Scientist: The target is a toxin from Pseudomonadota, possibly just one domain of it: MGIGLAECAEAIREGRLLDQLESTNYPGQKIAVVEHNGYAFAVPYVENDEEIFLKTAFPSRKLTRKYLRN

The starting antibody Fv, numbered sequentially along each chain, is: VH: QVQLVQSGSELKKPGASVRISCKASGYTFTNYAINWVRQAPGQGLEWMGWIYTYTGKPTYAQAFTGRFVFSLDTSVNTAYLQINSLEAGDTAVYYCARGRFPSFWRLLYWGQGTLVTVSS VL: QSALTQPPSASGSPGQSVTISCTGTSSYDLEDSYVSWYQQHPGSAPKLIIYEASKRPSGVPDRFSGSKSGNTASLTVSGLQAEDEADYYCSSGGVNSPVVFGGGTKLTVL

This is the structural model for those sequences.
Amino acid sequence: MGIGLAECAEAIREGRLLDQLESTNYPGQKIAVVEHNGYAFAVPYVENDEEIFLKTAFPSRKLTRKYLRN
Amino acid sequence: QVQLVQSGSELKKPGASVRISCKASGYTFTNYAINWVRQAPGQGLEWMGWIYTYTGKPTYAQAFTGRFVFSLDTSVNTAYLQINSLEAGDTAVYYCARGRFPSFWRLLYWGQGTLVTVSS
Amino acid sequence: QSALTQPPSASGSPGQSVTISCTGTSSYDLEDSYVSWYQQHPGSAPKLIIYEASKRPSGVPDRFSGSKSGNTASLTVSGLQAEDEADYYCSSGGVNSPVVFGGGTKLTVL
Repeated sequence: MGIGLAECAEAIREGRLLDQLESTNYPGQKIAVVEHNGYAFAVPYVENDEEIFLKTAFPSRKLTRKYLRN
Repeated sequence: QVQLVQSGSELKKPGASVRISCKASGYTFTNYAINWVRQAPGQGLEWMGWIYTYTGKPTYAQAFTGRFVFSLDTSVNTAYLQINSLEAGDTAVYYCARGRFPSFWRLLYWGQGTLVTVSS
Repeated sequence: QSALTQPPSASGSPGQSVTISCTGTSSYDLEDSYVSWYQQHPGSAPKLIIYEASKRPSGVPDRFSGSKSGNTASLTVSGLQAEDEADYYCSSGGVNSPVVFGGGTKLTVL
């Protein structure tokens, strides 16, 4: 089940941010791990002092296991 | 342009309650969590917790899970800290600070502080 | 006591450099955490001067720098000026970690 970026932002505002990770592939980019409907989504983003820009959102079985199982 | 303006100082007796307001302007209030930070006279900063402004869901630091209540009135872009059953040890300056979405612990903007004095 | 350890005081003369340390304790490890530094003048609210160990918000002079190695973060103030006399607090937190402050360091400019 997919999620749109507006829904990701809403999920974060609702307190469903599970973690914040550094991107190993894109320096200066971070990854928000967001819970939605029992599944974890990776949400790459960039930020400056005033704003945050979400890039995309994709589901992750690895992150779901790590943050939502056990 | 971002401003957090707090209510004025309070002088209270032990056992009373106090409510501190923190009125936000210059941004979309529901996009950023509000943190509360305490500083007793001559002491350091102590994080009390934050409140998600979109939902009104509070998160309290362990030491503040009793007499301290975070709340909101989103119609006037205002966060509140209520302290019940005041004790002498509650004498402090209380700050509100805007968390940074999604890194709520990065406190870029602060209110001016509200002194609460608890004295018999 | 504070979850993060800072020296209670530091001093330097104008133009010198001063470094303030912030070390994690048994109750709070800094190795995998983001560290922020706040400056507070008497009677004023704290001001964020460093975040993510080494980044400066807009408007903070580049004579303020930060670093982190293992469980210790450092704030360095170079070219020391009279207005740098203030209290300095390190802070850490995360999604799954409580937000904590160090005990603070009073910086005196001689």

All structures and binding outcomes here are computed predictions, with no experiment behind them.

What is the predicted effect of heavy-chain S103A on binding?

Colleague: Negative. This CDR-H3 serine hydrogen-bonds to the target's Q20, which alanine only grazes. Losing the hydroxyl probably accounts for the drop.

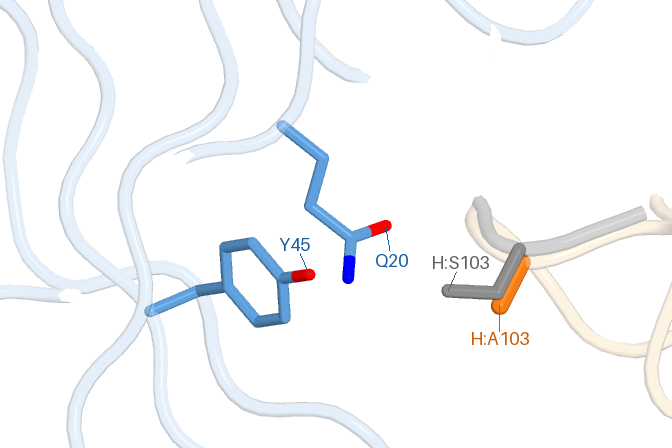
Heavy-chain S103A near target Q20 and Y45, with the old side chain gray, the new one orange and target residues blue. Dashes in these pictures mark polar contacts in a single prediction; only those that persist from model to model count as bonds in the text.

Scientist: How would you categorise heavy-chain F104G/light-chain V95S?

Colleague: As strongly affinity-reducing in the prediction. F104 in CDR-H3 rests against the target's I12, and V95 in CDR-L3 against its L17, L18 and D19. Both changes remove hydrophobic surface, but the design has no reliable pose, and their effects can't be separated.

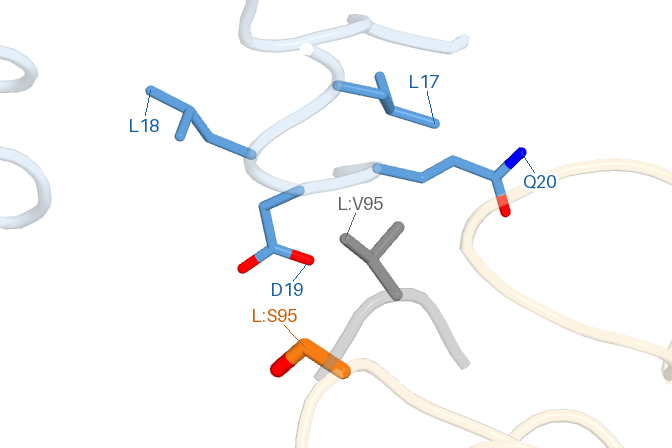
Light-chain V95S laid onto the earlier design's pose, beside target L17, L18, D19 and Q20.

Scientist: How does predicted binding shift, if at all, with heavy-chain S103Y/R106S?

Colleague: Sharply downward. In CDR-H3, S103 bonds to the target's Q20, while R106 forms a salt bridge with its E47, despite lying near the positive K30. Crowding by tyrosine or loss of the bridge could be responsible, but the pose is too uncertain to tell.

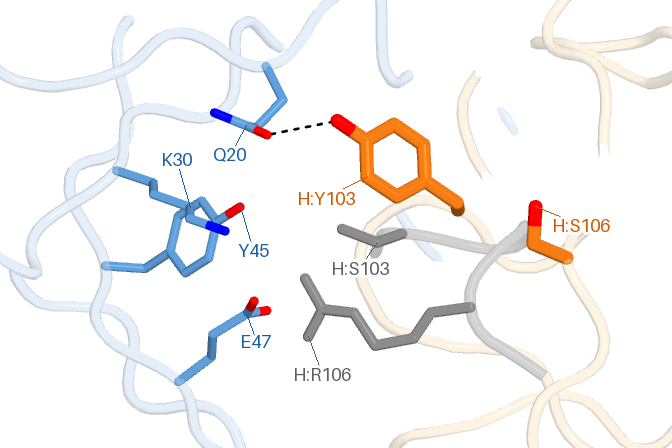
Heavy-chain S103Y/R106S near target Q20, K30, Y45 and E47.

Scientist: Suppose someone swaps in light-chain V95L. Is that an upgrade?

Colleague: No, a predicted downgrade. Leucine stays hydrophobic but is longer, and may fit poorly where valine meets the target's L17 to D19. No dependable pose emerges to confirm that.

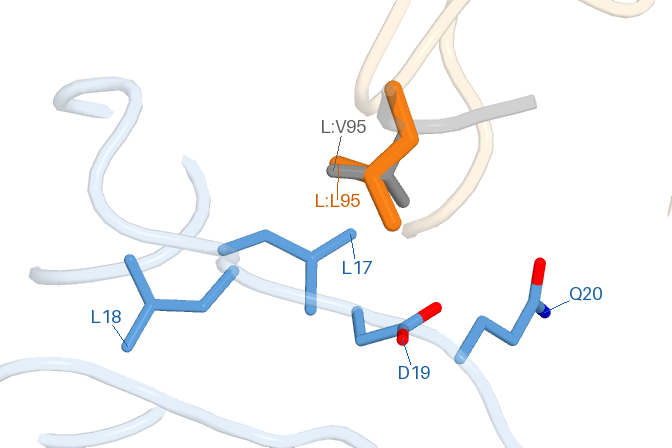
Light-chain V95L beside target L17, L18, D19 and Q20.

Scientist: True or false: light-chain V95A would outperform the best design so far.

Colleague: False, it is expected to underperform. Its placement is uncertain too, but alanine may be too small to cover the same target stretch. Going smaller doesn't help either.

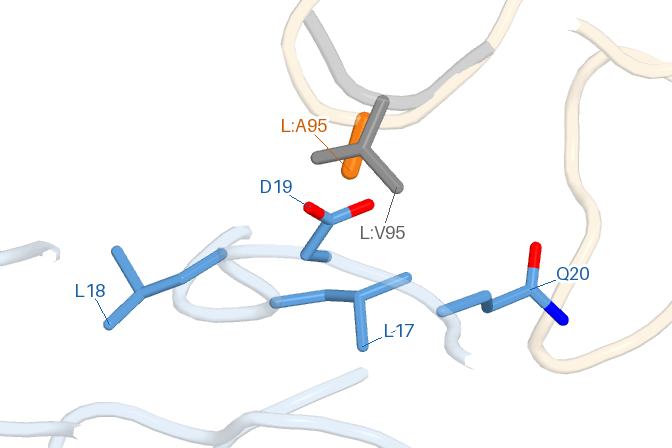
Light-chain V95A beside target L17, L18, D19 and Q20.

Scientist: What does heavy-chain N31T do to binding?

Colleague: It weakens predicted binding. This CDR-H1 asparagine lies against R13 on a target helix. Threonine branches closer to the backbone, but without a trustworthy pose the contacts don't explain the loss.

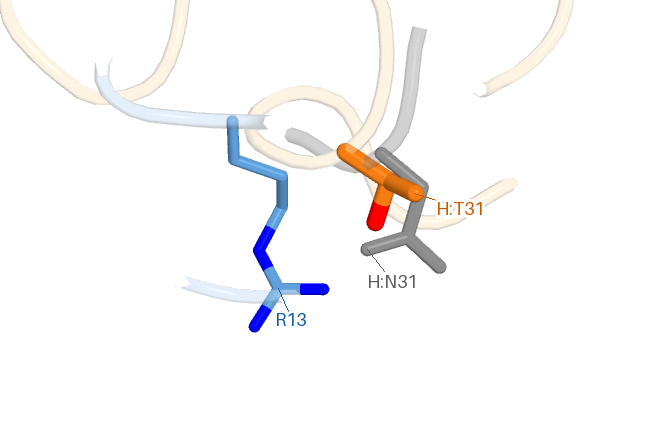
Heavy-chain N31T beside target R13.

Scientist: And the predicted effect of light-chain V95M, in brief?

Colleague: Strongly negative. Methionine is long and flexible, and again the model can't place the binder with confidence. I infer that the target's L17 to D19 stretch suits valine's compact, branched shape, and that hydrophobicity alone isn't enough.

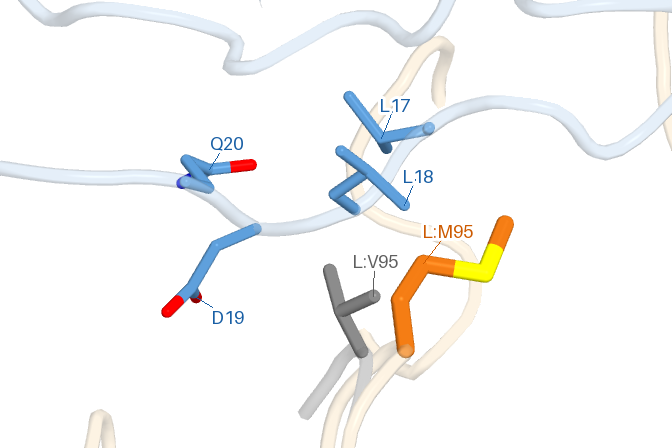
Light-chain V95M beside target L17, L18, D19 and Q20.

Scientist: Is heavy-chain R100G affinity-enhancing, affinity-reducing or neutral?

Colleague: Affinity-enhancing, by prediction, and it becomes the best design so far. This CDR-H3 arginine makes a salt bridge with the target's E47, bonds to its N48 backbone and touches D49. Glycine keeps no lasting contact, though light-chain Y34 gains packing against target Q20. The lost contacts don't explain the improvement; perhaps glycine lets the loop settle more comfortably.

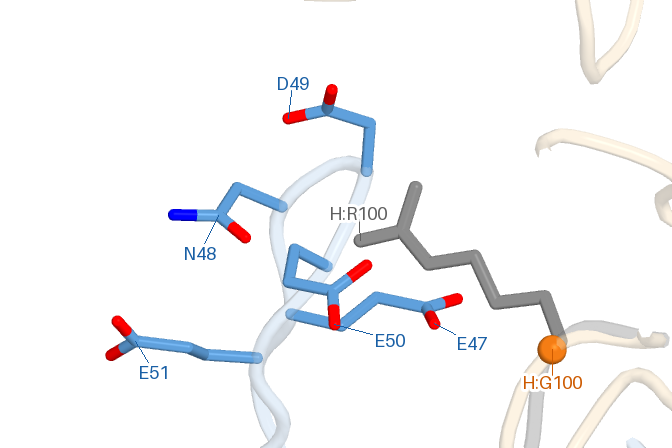
Heavy-chain R100G near target E47, N48, D49, E50 and E51.

Scientist: Can you tell me how binding shifts when heavy-chain F101V is added?

Colleague: Downward, in the model. This CDR-H3 ring spans the target's A9, I12, R13 and I52, whereas valine only brushes I12 and I52. Heavy-chain P102 and F104 also lose target I12. Despite new contacts elsewhere, valine seems too small for this largely hydrophobic patch.

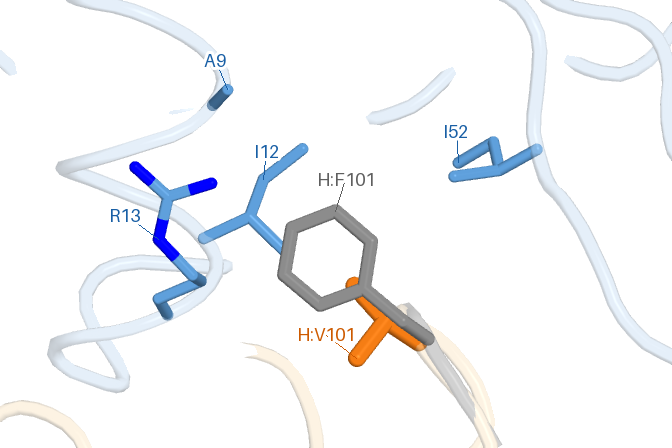
Heavy-chain F101V near target A9, I12, R13 and I52.

Scientist: Would heavy-chain Y54I/light-chain N96R be an upgrade?

Colleague: Yes, a predicted upgrade, and both changes carry forward. In CDR-H2, isoleucine gives up tyrosine's hydrogen bond and packing with the target's E10 but still lies against R13 and E14. In CDR-L3, arginine trades a bond to the target's L18 backbone for packing against its D19 and Y67. A positive side chain may suit the acidic D19, but neither change can take the credit alone.

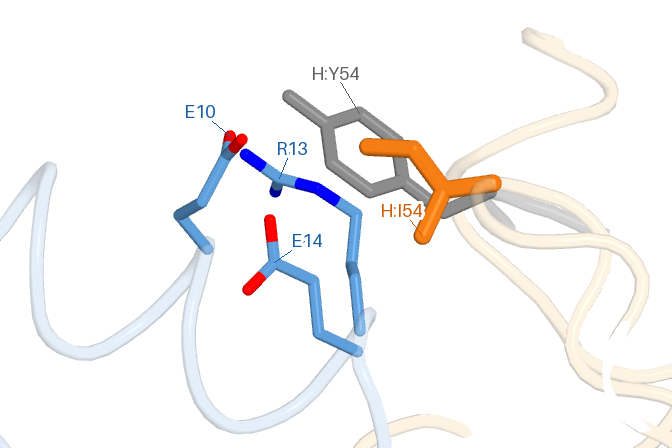
Heavy-chain Y54I near target E10, R13 and E14.

Scientist: True or false: adding heavy-chain P102I beats the best design so far.

Colleague: True, it is predicted to, and it is kept. Isoleucine covers the same target residues as this CDR-H3 proline: I12, Y45 and I52. Unlike proline, it has a backbone NH to donate. The backbones of heavy-chain F101, I102 and S103 now all hydrogen-bond to the target's E47, as does the S103 side chain. That network plausibly outweighs the contacts lost between heavy-chain S103 and W105 and target Q20, and between heavy-chain F104 and target I12.

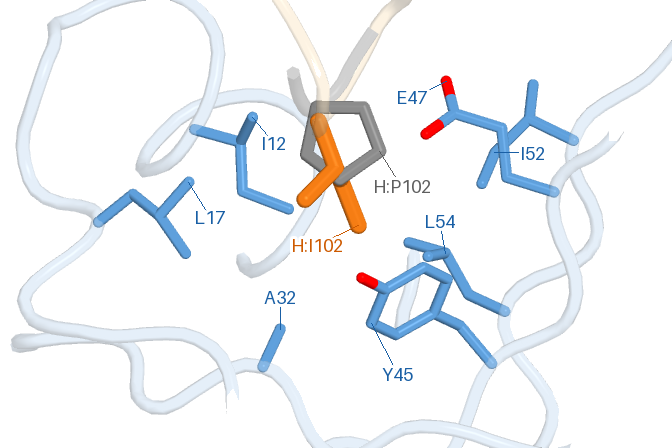
Heavy-chain P102I among target I12, L17, A32, Y45, E47, I52 and L54.

Scientist: What does heavy-chain S103N/light-chain Y51R do?

Colleague: It weakens modelled binding. Asparagine bonds to the target's Q20 and E47, and arginine replaces the framework tyrosine's hydrogen bond to target D49 with a salt bridge. However, heavy-chain positions 101 to 103 lose their backbone bonds to E47, and F101 loses target I52. That disruption may be the cost, though either change could cause it.

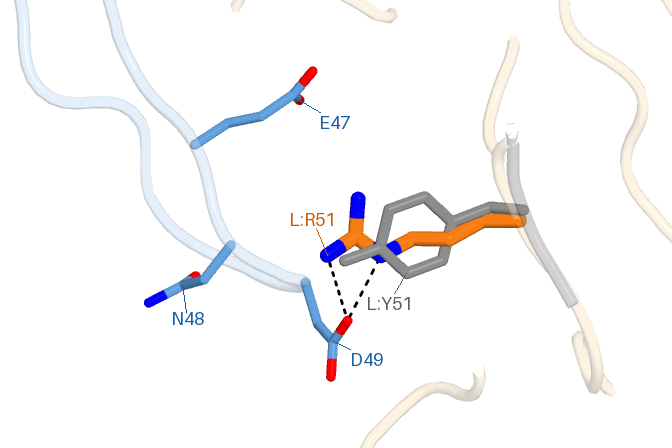
Light-chain Y51R near target E47, N48 and D49.

Scientist: What is the expected effect of heavy-chain F101Y/light-chain Y51L?

Colleague: Negative. Tyrosine keeps phenylalanine's contacts and adds hydrogen bonds to the target's R13 and A9 backbone. Leucine, though, loses Y51's hold on target D49. Light-chain P57 and S58 lose contacts with target D49 and E50 respectively, and heavy-chain N31 loses its bond to R13. Loosening around the target's acidic loop may dominate, but neither change is tested alone.

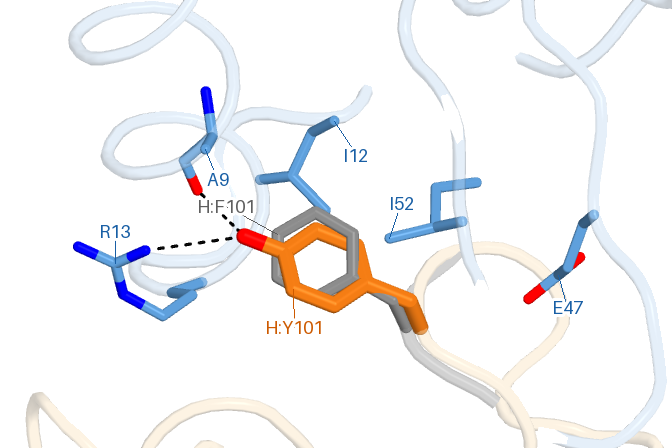
Heavy-chain F101Y near target A9, I12, R13, E47 and I52.

Scientist: Which category fits heavy-chain R106K/light-chain Y34D?

Colleague: About affinity-neutral in the prediction, so neither is adopted. R106 now only skims the target's E47 to D49, and lysine skims E47. In CDR-L1, aspartate loses tyrosine's bonds to target Q20 and E22 and its packing against those and K30. Light-chain E52 gains packing against K30, and light-chain K55 no longer sits near that like charge, which may compensate.

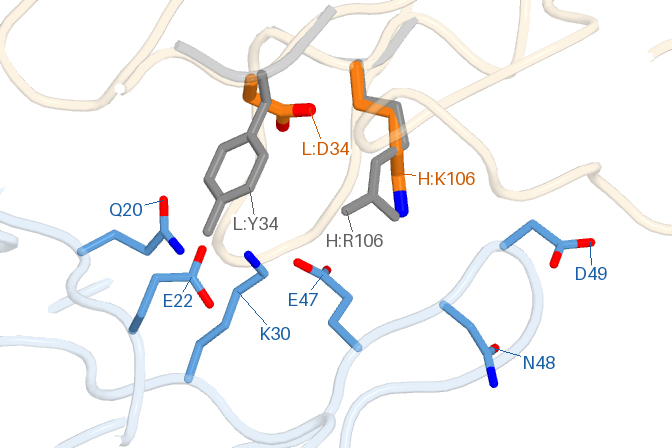
Light-chain Y34D and heavy-chain R106K near target Q20, E22, K30, E47, N48 and D49.

Scientist: Does predicted binding shift with heavy-chain W105Y?

Colleague: Not appreciably, so tryptophan stays. By now this CDR-H3 residue has no consistent target contact. Tyrosine touches and hydrogen-bonds to the target's Q20, but light-chain V95 loses target L18, possibly cancelling the gain.

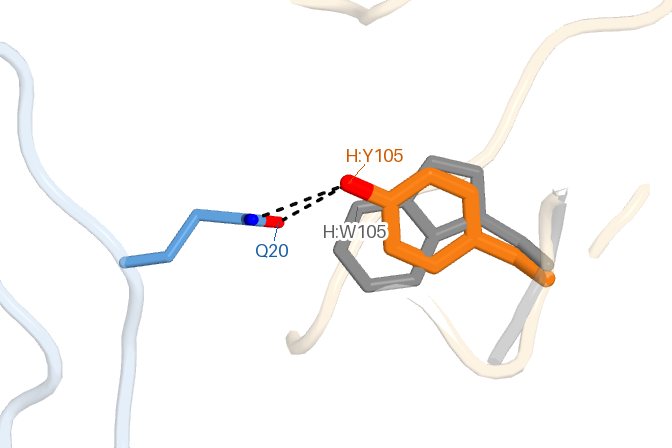
Heavy-chain W105Y beside target Q20.

Scientist: Suppose heavy-chain F101L goes in. Is that an upgrade?

Colleague: No, a computed downgrade. Leucine keeps the target's I12 and I52 but loses A9 and R13. Heavy-chain positions 101 to 103 lose their backbone bonds to target E47, although heavy-chain R106 regains its salt bridge there. As with valine, a smaller side chain seems unable to replace the ring.

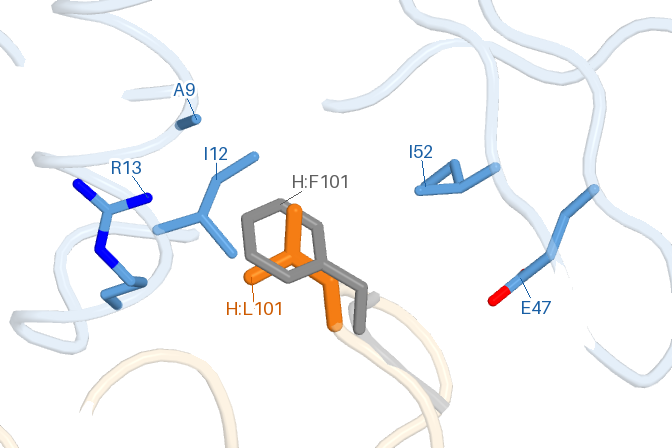
Heavy-chain F101L near target A9, I12, R13, E47 and I52.

Scientist: True or false: heavy-chain N31D would outperform the best design so far.

Colleague: False, they are predicted roughly to tie, and asparagine stays. It already touches and hydrogen-bonds to the target's R13. The similarly shaped aspartate makes a salt bridge instead, apparently an even trade.

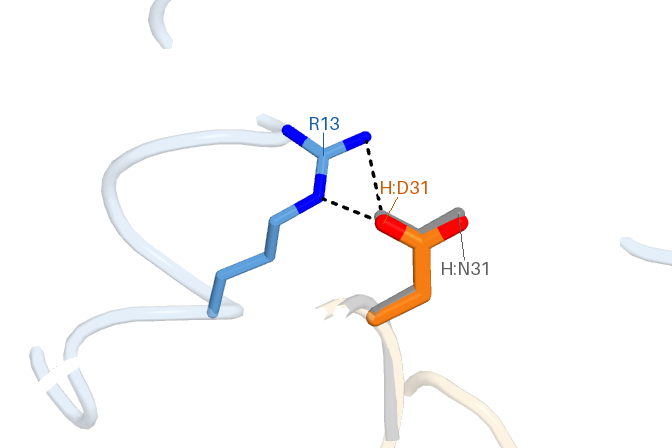
Heavy-chain N31D beside target R13.

Scientist: Which design is best overall?

Colleague: The one with heavy-chain Y54I/R100G/P102I and light-chain N96R. It has a confidently modelled interface and is predicted to bind far better than the start: VH: QVQLVQSGSELKKPGASVRISCKASGYTFTNYAINWVRQAPGQGLEWMGWIYTITGKPTYAQAFTGRFVFSLDTSVNTAYLQINSLEAGDTAVYYCARGGFISFWRLLYWGQGTLVTVSS VL: QSALTQPPSASGSPGQSVTISCTGTSSYDLEDSYVSWYQQHPGSAPKLIIYEASKRPSGVPDRFSGSKSGNTASLTVSGLQAEDEADYYCSSGGVRSPVVFGGGTKLTVL

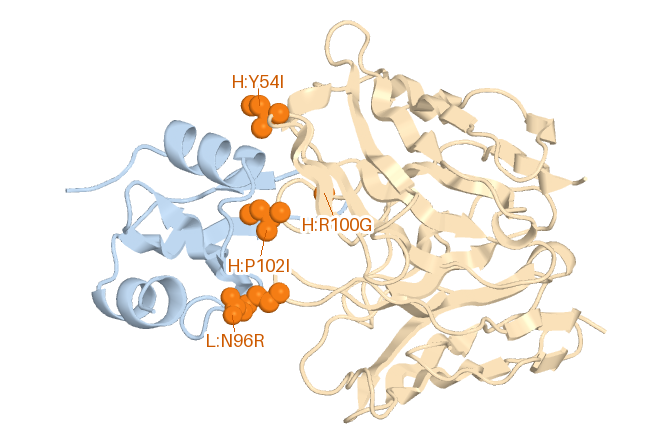
The final complex, with the target pale blue, the binder pale orange and side chains that differ from the start as orange spheres.

Scientist: So what does this target want from a binder?

Colleague: The predictions favor a CDR-H3 that covers the target's hydrophobic patch around I12, Y45 and I52 while offering backbone hydrogen bonds to its E47. In the heavy chain, that means glycine at 100, phenylalanine at 101, isoleucine at 102 and serine at 103. Asparagine or aspartate at heavy-chain 31 suits target R13.

In the light chain, they favor compact valine at 95 against the target's L17 to D19. Tyrosine at 51, facing target D49, looks worth keeping, and arginine at 96 works alongside heavy-chain I54, though the evidence for these comes from paired changes.

They argue against shrinking heavy-chain F101, placing threonine at heavy-chain 31 or resizing light-chain V95. Extra salt bridges and side-chain hydrogen bonds bring no dependable predicted gain, particularly when the backbone bonds to target E47 are lost along the way.